# Designing a minibinder for a Burkholderia glumae response regulator

The target is a response regulator transcription factor from Burkholderia glumae, possibly a single domain of it.

Target sequence: MKILIIANHPIIKFGLKEIIGEIPGYDVIEIDELERRSLDLLSKQEFDIAIVDLPMSDQSSPIDFALIEDVSRNSPASEFIILTASDNPIALRKLDSLQPSGMVSKSDPLSCISEALGAISIGKRYHSPTVRKHLAIF

Starting binder sequence: SLAFPAKSRKAAVELMFQVGASGGPPVSEEQKKDLREFRELLRERRRRSRSEEEREELERVIRELEEYLA

Predicted complex (target, then binder):
């Protein structure tokens, strides 16, 4: 099963690769930034799951929902997990409206990524504890 | 790649992820000591690596960690 990691922070990519490397049957593919340069790499890459790390914007900038929409549009048969630094309930609700297979807060333990992958493997959606807490307000 | 002891590796990876999660709680001074020890393990792994690609990746990870600890 191929996992695409979309992240810019070297520390985050390293941590994700270490966690996924503990799970048999997963192969990791890295793309440095889907950013701006070429979203065509998504349409040329075959992957089963994408883990999309949403970097923290400055306080005046919203979460980059366009990146998530582009991933979903270019790989509609693939599952995706959003990794977010935002604990804002309104922002999390908007992210959830894109119907990700998993949503994990960076405030939660990194083991939540393994839990998300496990849930997706049996056809279930996953929200990490902090995400569940904030979405329950609605 | 060099294998870290399982318990030490898990704790260090969790701390590094916490560093990269800029919205999380600040890392304590005691945790910074653990991160400095992990940084030295990453430097050793970089030094022993036969892969230019792995060395470049480790260099970027170490640099980001150094910036955080500065």
């Amino acid at each position: 099963m191929k996992i695409l990691i979309i992240a810019n922070h070297p520390i985050i990519k390293f941590g994700l690769k270490e966690i996924i490397g503990e799970i048999p049957g997963y192969d990791v593919i890295e793309i440095d930034e889907l950013e701006r340069r070429s979203l065509d790499l998504l349409s040329k890459q075959e992957f089963d799951i994408a883990i999309v790390d949403l970097p923290m914007s400055d306080q005046s900038s919203p979460i980059d929902f366009a990146l998530i929409e582009d991933v979903s549009r270019n790989s509609p048969a693939s599952e995706f997990i959003i990794l977010t630094a935002s604990d804002n309930p309104i922002a999390l609700r908007k992210l959830d409206s894109l119907q990700p297979s998993g949503m994990v807060s960076k405030s939660d333990p990194l083991s939540c990524i393994s839990e998300a992958l496990g849930a997706i493997s049996i056809g279930k959606r996953y929200h990490s504890p902090t995400v569940r807490k904030h979405l329950a307000i609605f | 790649s060099l294998a870290f002891p399982a318990k030490s590796r898990k704790a260090a990876v969790e701390l590094m992820f916490q560093v990269g999660a800029s919205g999380g709680p600040p890392v304590s001074e005691e945790q910074k000591k653990d991160l400095r020890e992990f940084r030295e393990l990453l430097r050793e792994r970089r030094r022993r690596s036969r892969s230019e690609e792995e060395r470049e990746e480790l260099e970027r990870v170490i640099r980001e960690l150094e910036e955080y600890l500065a």

All structures and binding effects described here are computed, not measured.

## Step 1: V13L

Does V13L give better predicted affinity than the starting design has?

Result: Yes, better predicted affinity. In the binder's first helix, Val13 rests against target Gly15 and Glu18, whereas the longer leucine reaches target Leu110. Pairing these hydrophobic side chains plausibly helps, though contacts elsewhere change too. This design becomes the incumbent, the best so far.

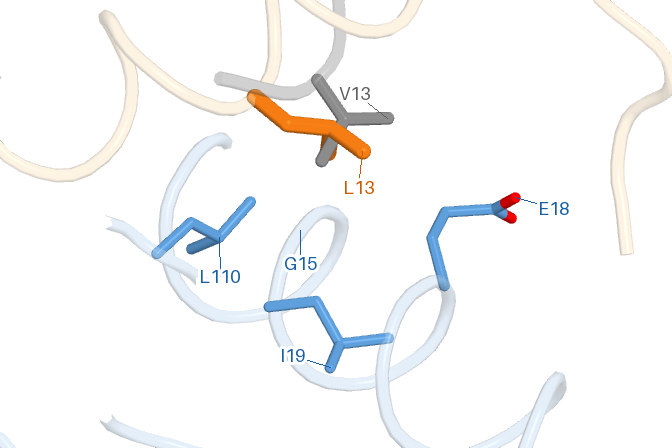
V13L beside target Gly15, Glu18, Ile19 and Leu110, with the old side chain gray, the new one orange and target residues blue. Here and below, any dashes link polar atoms that lie close in one sampled model; the text counts only contacts that most of the models share.

## Step 2: L2K

Is L2K likely to make the binder stickier toward the target?

Result: No, likely unchanged. Binder Leu2, in a loop, touches target Phe14, while lysine finds no steady partner. That contact appears dispensable, and the incumbent stays.

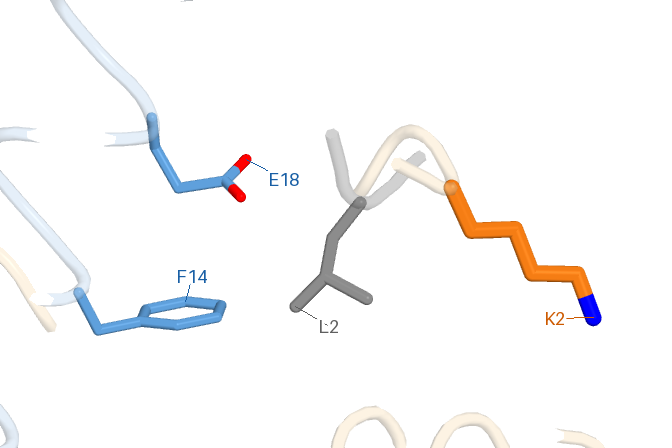
L2K with target Phe14 and Glu18.

## Step 3: F17Y

Is the interaction likely to be reinforced by F17Y?

Result: Yes, likely reinforced. Phe17, in the binder's first helix, contacts target Leu83, Lys106, Leu110 and Ile113. Tyrosine sits against target Ile12 and Leu110 in a shifted pose, where binder Lys10, Leu13 and Glu14 gain contacts with target Glu22, Glu18 and Pro109, respectively. The added hydroxyl may favor this new seating. F17Y joins the incumbent.

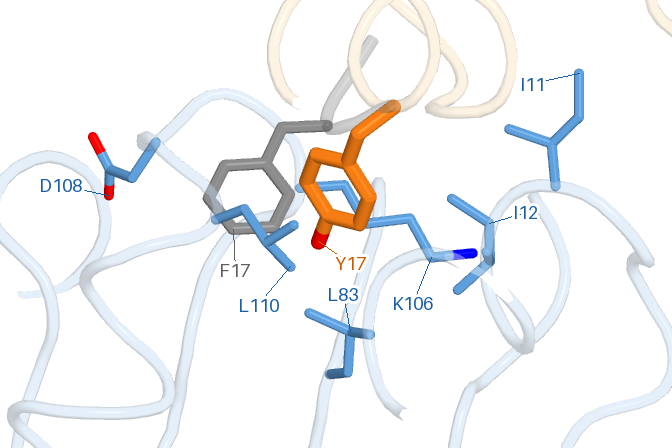
F17Y, with the old binder overlaid on the new pose, among target Ile11, Ile12, Leu83, Lys106, Asp108 and Leu110.

## Step 4: A6P

Does A6P improve on the incumbent's predicted affinity?

Result: No, predicted affinity is about equal. Neither residue makes steady target contact from this early position in the binder's first helix. Proline often disrupts helices but tends to be tolerated near their beginnings. Ala6 stays.

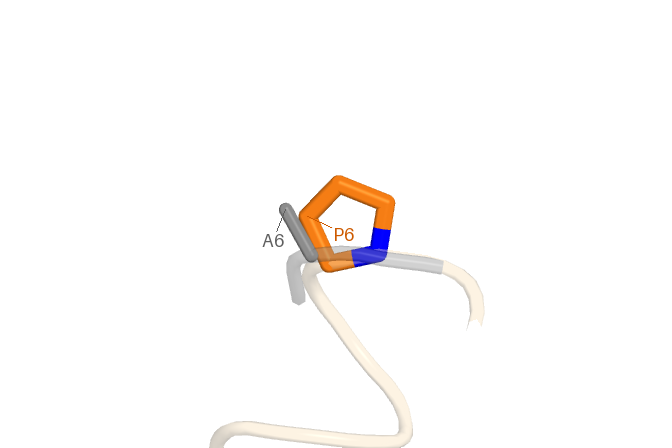
A6P, with no target residue close enough to draw.

## Step 5: E14Y

Is E14Y likely to make the binder stickier?

Result: No, likely far less sticky. Glu14, in the binder's first helix, lies against target Pro109 and Leu110 and hydrogen-bonds to the latter's backbone. Tyrosine keeps only the Pro109 contact, suggesting that its ring cannot reproduce glutamate's fit. The incumbent stands.

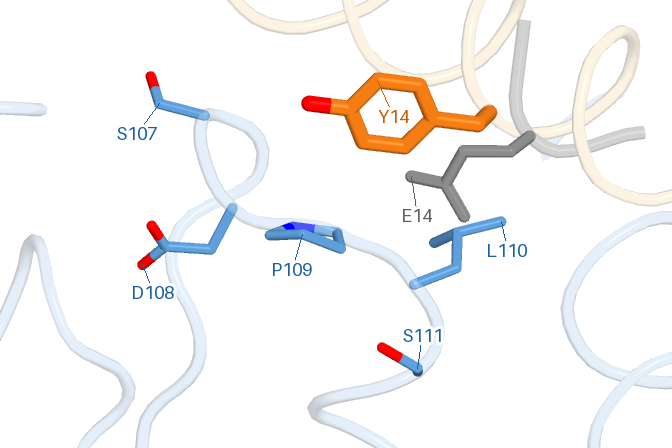
E14Y beside target Ser107, Asp108, Pro109, Leu110 and Ser111.

## Step 6: R45K

Is R45K likely to reinforce the interaction?

Result: No, it is likely undermined. Arg45, in the binder's second helix, forms a salt bridge with target Glu18 and leans on target Phe14. Lysine preserves that bridge but loses the ring contact, and binder Lys10 loses its bridge to target Glu22. Arginine's flat guanidinium group may suit the aromatic neighbor better, and Arg45 is retained.

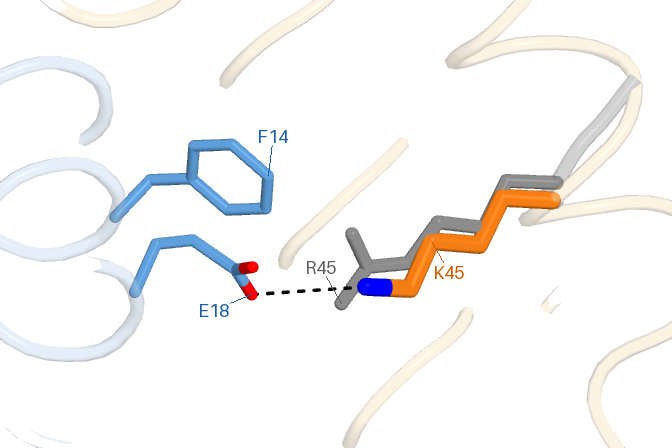
R45K with target Phe14 and Glu18.

## Step 7: K10S

Does K10S give the binder better predicted affinity than the incumbent has?

Result: No, about equal predicted affinity. Serine in the binder's first helix gives up Lys10's salt bridge to target Glu22 and has no steady contact. The bridge seems to add little, as is common when water competes for the charges. The incumbent is unchanged.

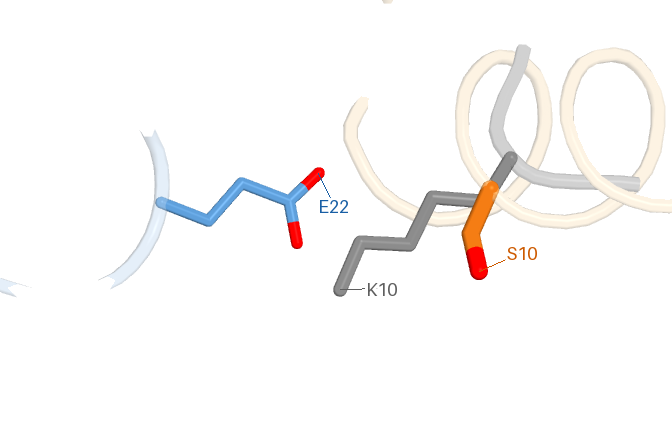
K10S with target Glu22.

## Step 8: Y17I+E64W

Is Y17I+E64W likely to make the binder stickier toward the target?

Result: No, likely less sticky. Isoleucine at binder position 17 keeps target Leu110 but trades Ile12 for Gly15. In the binder's third helix, tryptophan still touches target His9 and Ile11 but lacks Glu64's hydrogen bonds to His9 and the Ile11 backbone. Either replacement could be responsible, and neither is kept.

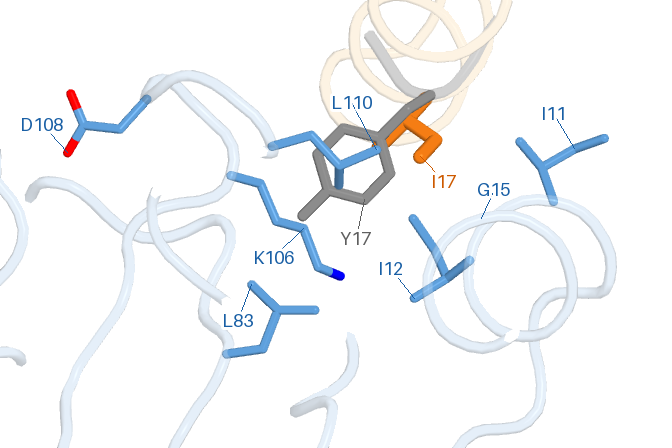
Y17I among target Ile11, Ile12, Gly15, Leu83, Lys106, Asp108 and Leu110.

## Step 9: G20A+R60K

Is the interaction likely to be reinforced by G20A+R60K?

Result: Yes, likely reinforced. Binder Gly20 makes a backbone hydrogen bond to target His9, whereas alanine nestles against target Ile11. In the binder's third helix, Lys60 touches target Pro10 just as arginine does. Elsewhere, binder Arg9 loses its salt bridge to target Glu18. Alanine's methyl group may improve packing and steady the first helix, but neither replacement is tested alone. Both enter the incumbent.

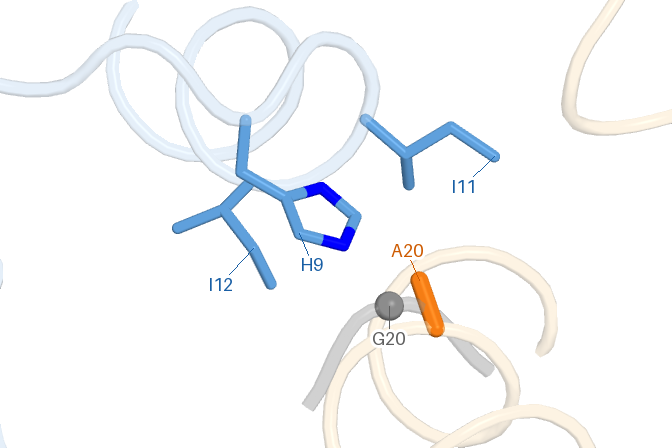
G20A beside target His9, Ile11 and Ile12.

## Step 10: A6P

Does A6P, applied to the new incumbent, give better predicted affinity?

Result: No, about equal predicted affinity. Binder position 6 again has no steady target contact with either side chain, which probably explains its tolerance. Alanine remains.

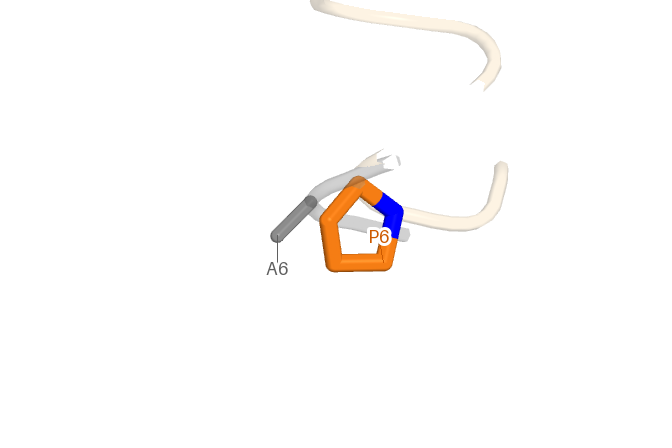
A6P, with no target residue within drawing range.

## Step 11: M16A+L65I

Is M16A+L65I likely to make the binder stickier?

Result: No, likely less sticky. Met16, in the binder's first helix, lies across target Ile11 and Phe14, while alanine only grazes Ile11. At position 65 in the binder's third helix, leucine and isoleucine both just brush that residue. Binder Glu14 also loses its packing against target Leu110. Reduced hydrophobic coverage is a possible cause, but the two effects cannot be separated here. The pair is dropped.

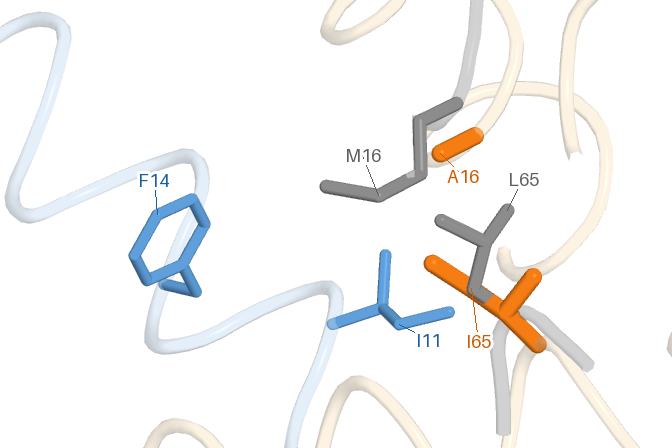
M16A+L65I with target Ile11 and Phe14.

## Step 12: L65I

Is L65I alone likely to reinforce the interaction?

Result: No, it is likely undermined severely. Binder Leu65's faint contact with target Ile11 disappears, which hardly explains so large an effect. Binder Leu13, Met16 and Gln18 also lose contacts with target Leu110, Phe14 and Asp108, respectively, so the beta-branched isoleucine may disturb how the helices fit together. The previous step's decline therefore cannot be pinned on M16A. Leu65 stays.

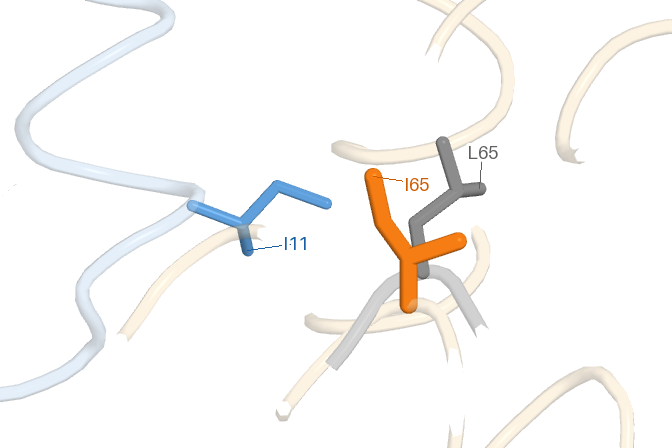
L65I with target Ile11.

## Step 13: Y68E

Does Y68E improve on the incumbent's predicted affinity?

Result: No, predicted affinity is far poorer. Tyr68, near the end of the binder's third helix, covers target Ile11, while glutamate makes no steady contact. A charged carboxylate is presumably a poor substitute for a ring on this nonpolar surface. The incumbent keeps tyrosine.

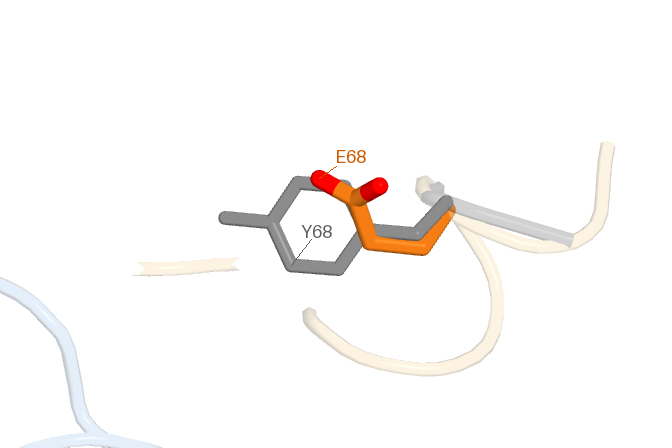
Y68E, with the old binder overlaid on the new pose and no target residue close enough to draw.

## Step 14: Y17W

Is Y17W likely to make the binder stickier toward the target?

Result: No, likely far less sticky. Tryptophan at binder position 17 keeps target Leu110 and reaches Leu16 and Leu83, but leaves Ile12. Binder Gln18 also loses its hydrogen bond to the backbone of target Asp108. The larger ring may fit at the expense of neighboring interactions. Tyr17 remains.

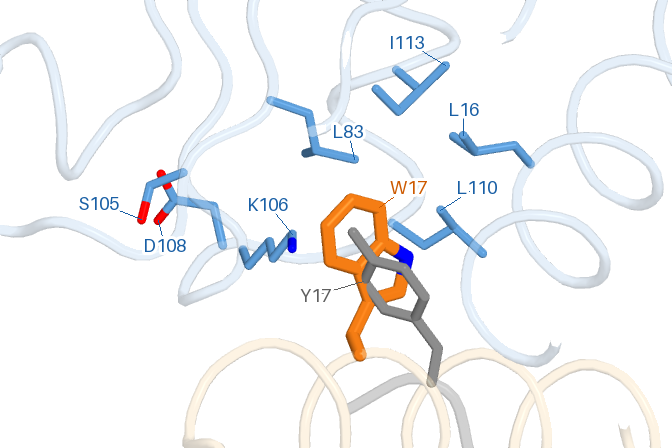
Y17W among target Leu16, Leu83, Ser105, Lys106, Asp108, Leu110 and Ile113.

## Step 15: E14Q

Is the interaction likely to be reinforced by E14Q?

Result: No, likely undermined by a wide margin. Glutamine at binder position 14 retains the contact with target Pro109 and the hydrogen bond to the Leu110 backbone. Like tyrosine, however, it loses the packing against Leu110, and binder Gln18's bond to target Asp108 also goes. New salt bridges from binder Arg9 to target Glu18 and Glu22 do not compensate. Glutamate's charge or exact fit seems to matter, and it stays.

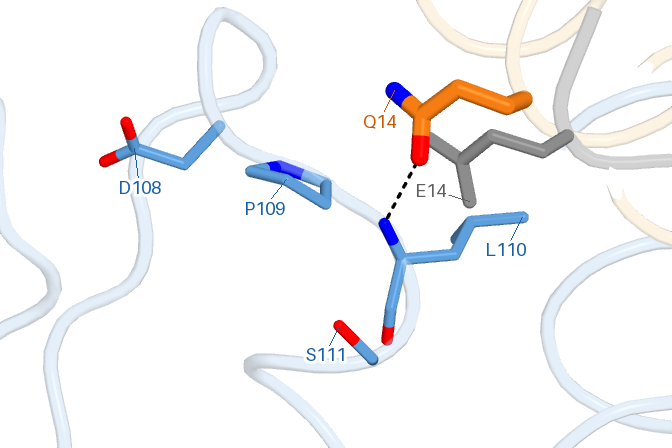
E14Q beside target Asp108, Pro109, Leu110 and Ser111.

## Step 16: L13Q+A20S

Does L13Q+A20S give better predicted affinity than the incumbent has?

Result: No, far poorer predicted affinity. Binder Leu13 by now touches target Phe14, Glu18 and Leu110, of which glutamine keeps only Leu110. Binder Ser20 leaves target Ile11 and hydrogen-bonds to target Lys106 and, backbone to backbone, Met56. The pose shifts, and binder Glu14 loses its hold on target Pro109 and Leu110. Polar groups may suit these nonpolar sites poorly, though neither replacement can be singled out. Both are discarded.

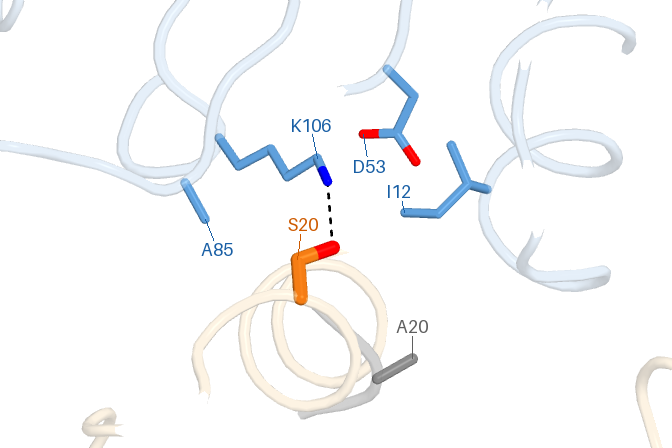
A20S, with the old binder overlaid on the new pose, near target Ile12, Asp53, Ala85 and Lys106.

## Step 17: A20M

Is A20M likely to make the binder stickier?

Result: No, likely far less sticky. Methionine at binder position 20 adds target His9 and Ile12 to alanine's Ile11 contact. However, binder Leu13 and Glu14 stop packing against target Leu110, and binder Met16 leaves target Phe14. The extra bulk may wedge the first helix out of place. Ala20 is retained.

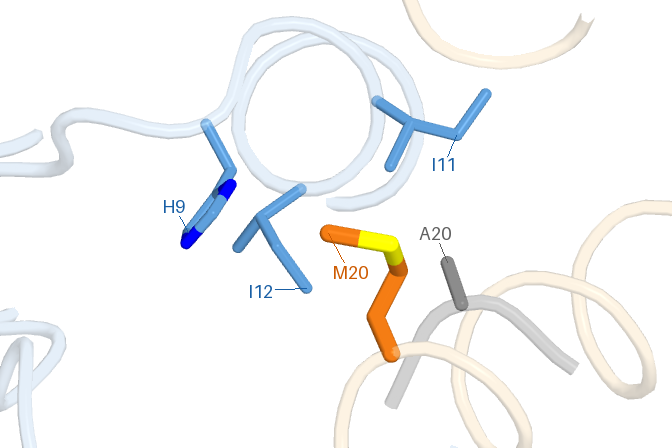
A20M beside target His9, Ile11 and Ile12.

## Step 18: E64I

Is E64I likely to reinforce the interaction?

Result: No, it is likely left as is. Isoleucine gives up binder Glu64's hydrogen bonds to target His9 and the Ile11 backbone, but rests against His9, Pro10 and Ile11. Binder Val61 also gains contact with target Ile11. Nonpolar packing apparently offsets the lost bonds, and the incumbent stands.

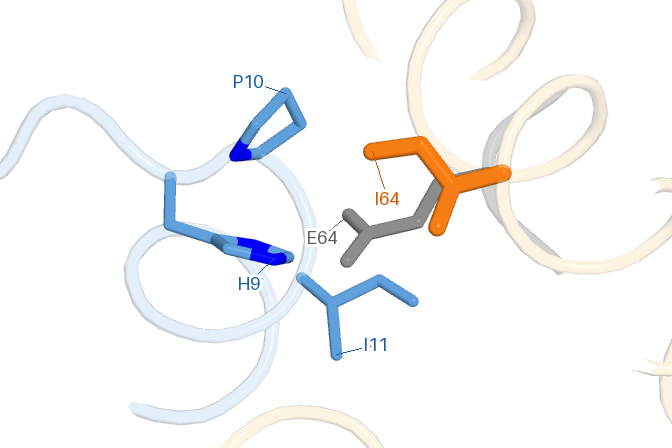
E64I with target His9, Pro10 and Ile11.

## The final design

The best design carries V13L+F17Y+G20A+R60K. It is predicted to bind far better than the starting design, with a confidently modelled interface.

Final binder sequence: SLAFPAKSRKAALELMYQVAASGGPPVSEEQKKDLREFRELLRERRRRSRSEEEREELEKVIRELEEYLA

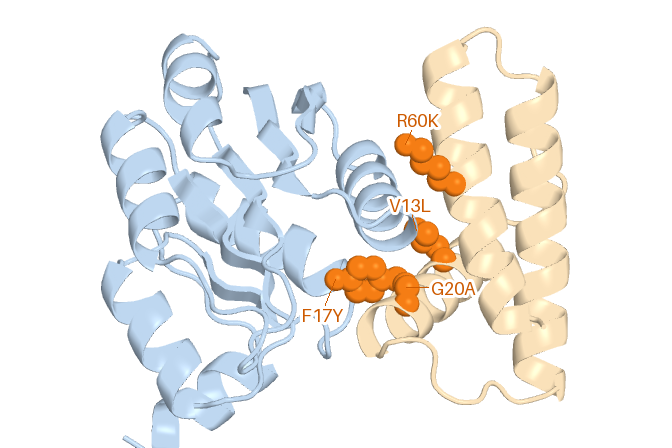
The final complex, with the target pale blue, the binder pale orange and side chains that differ from the start as orange spheres.

## What this target wants from a binder

The predictions favor close coverage of the nonpolar surface formed by target Pro10, Ile11, Ile12, Phe14 and Leu110. On the binder's first helix, that means leucine at 13, tyrosine at 17 and a small residue such as alanine at 20. Binder Met16 lies over target Ile11 and Phe14, though its contribution is never isolated. Binder Leu42, Leu58 and Val61 also meet target Phe14, and Tyr68 appears important for covering target Ile11.

Among polar residues, the predictions favor binder Glu14 against target Pro109 and Leu110, and binder Arg45 against target Glu18 and Phe14. Binder position 64 accepts glutamate or isoleucine, while positions 2, 6 and 10 tolerate the replacements tried.

The predictions argue against tryptophan at binder position 17, methionine at 20, tyrosine or glutamine at 14, lysine at 45, isoleucine at 65 and glutamate at 68. Added contacts are not enough in these models: a side chain is favored when it fits without unseating the rest of the interface.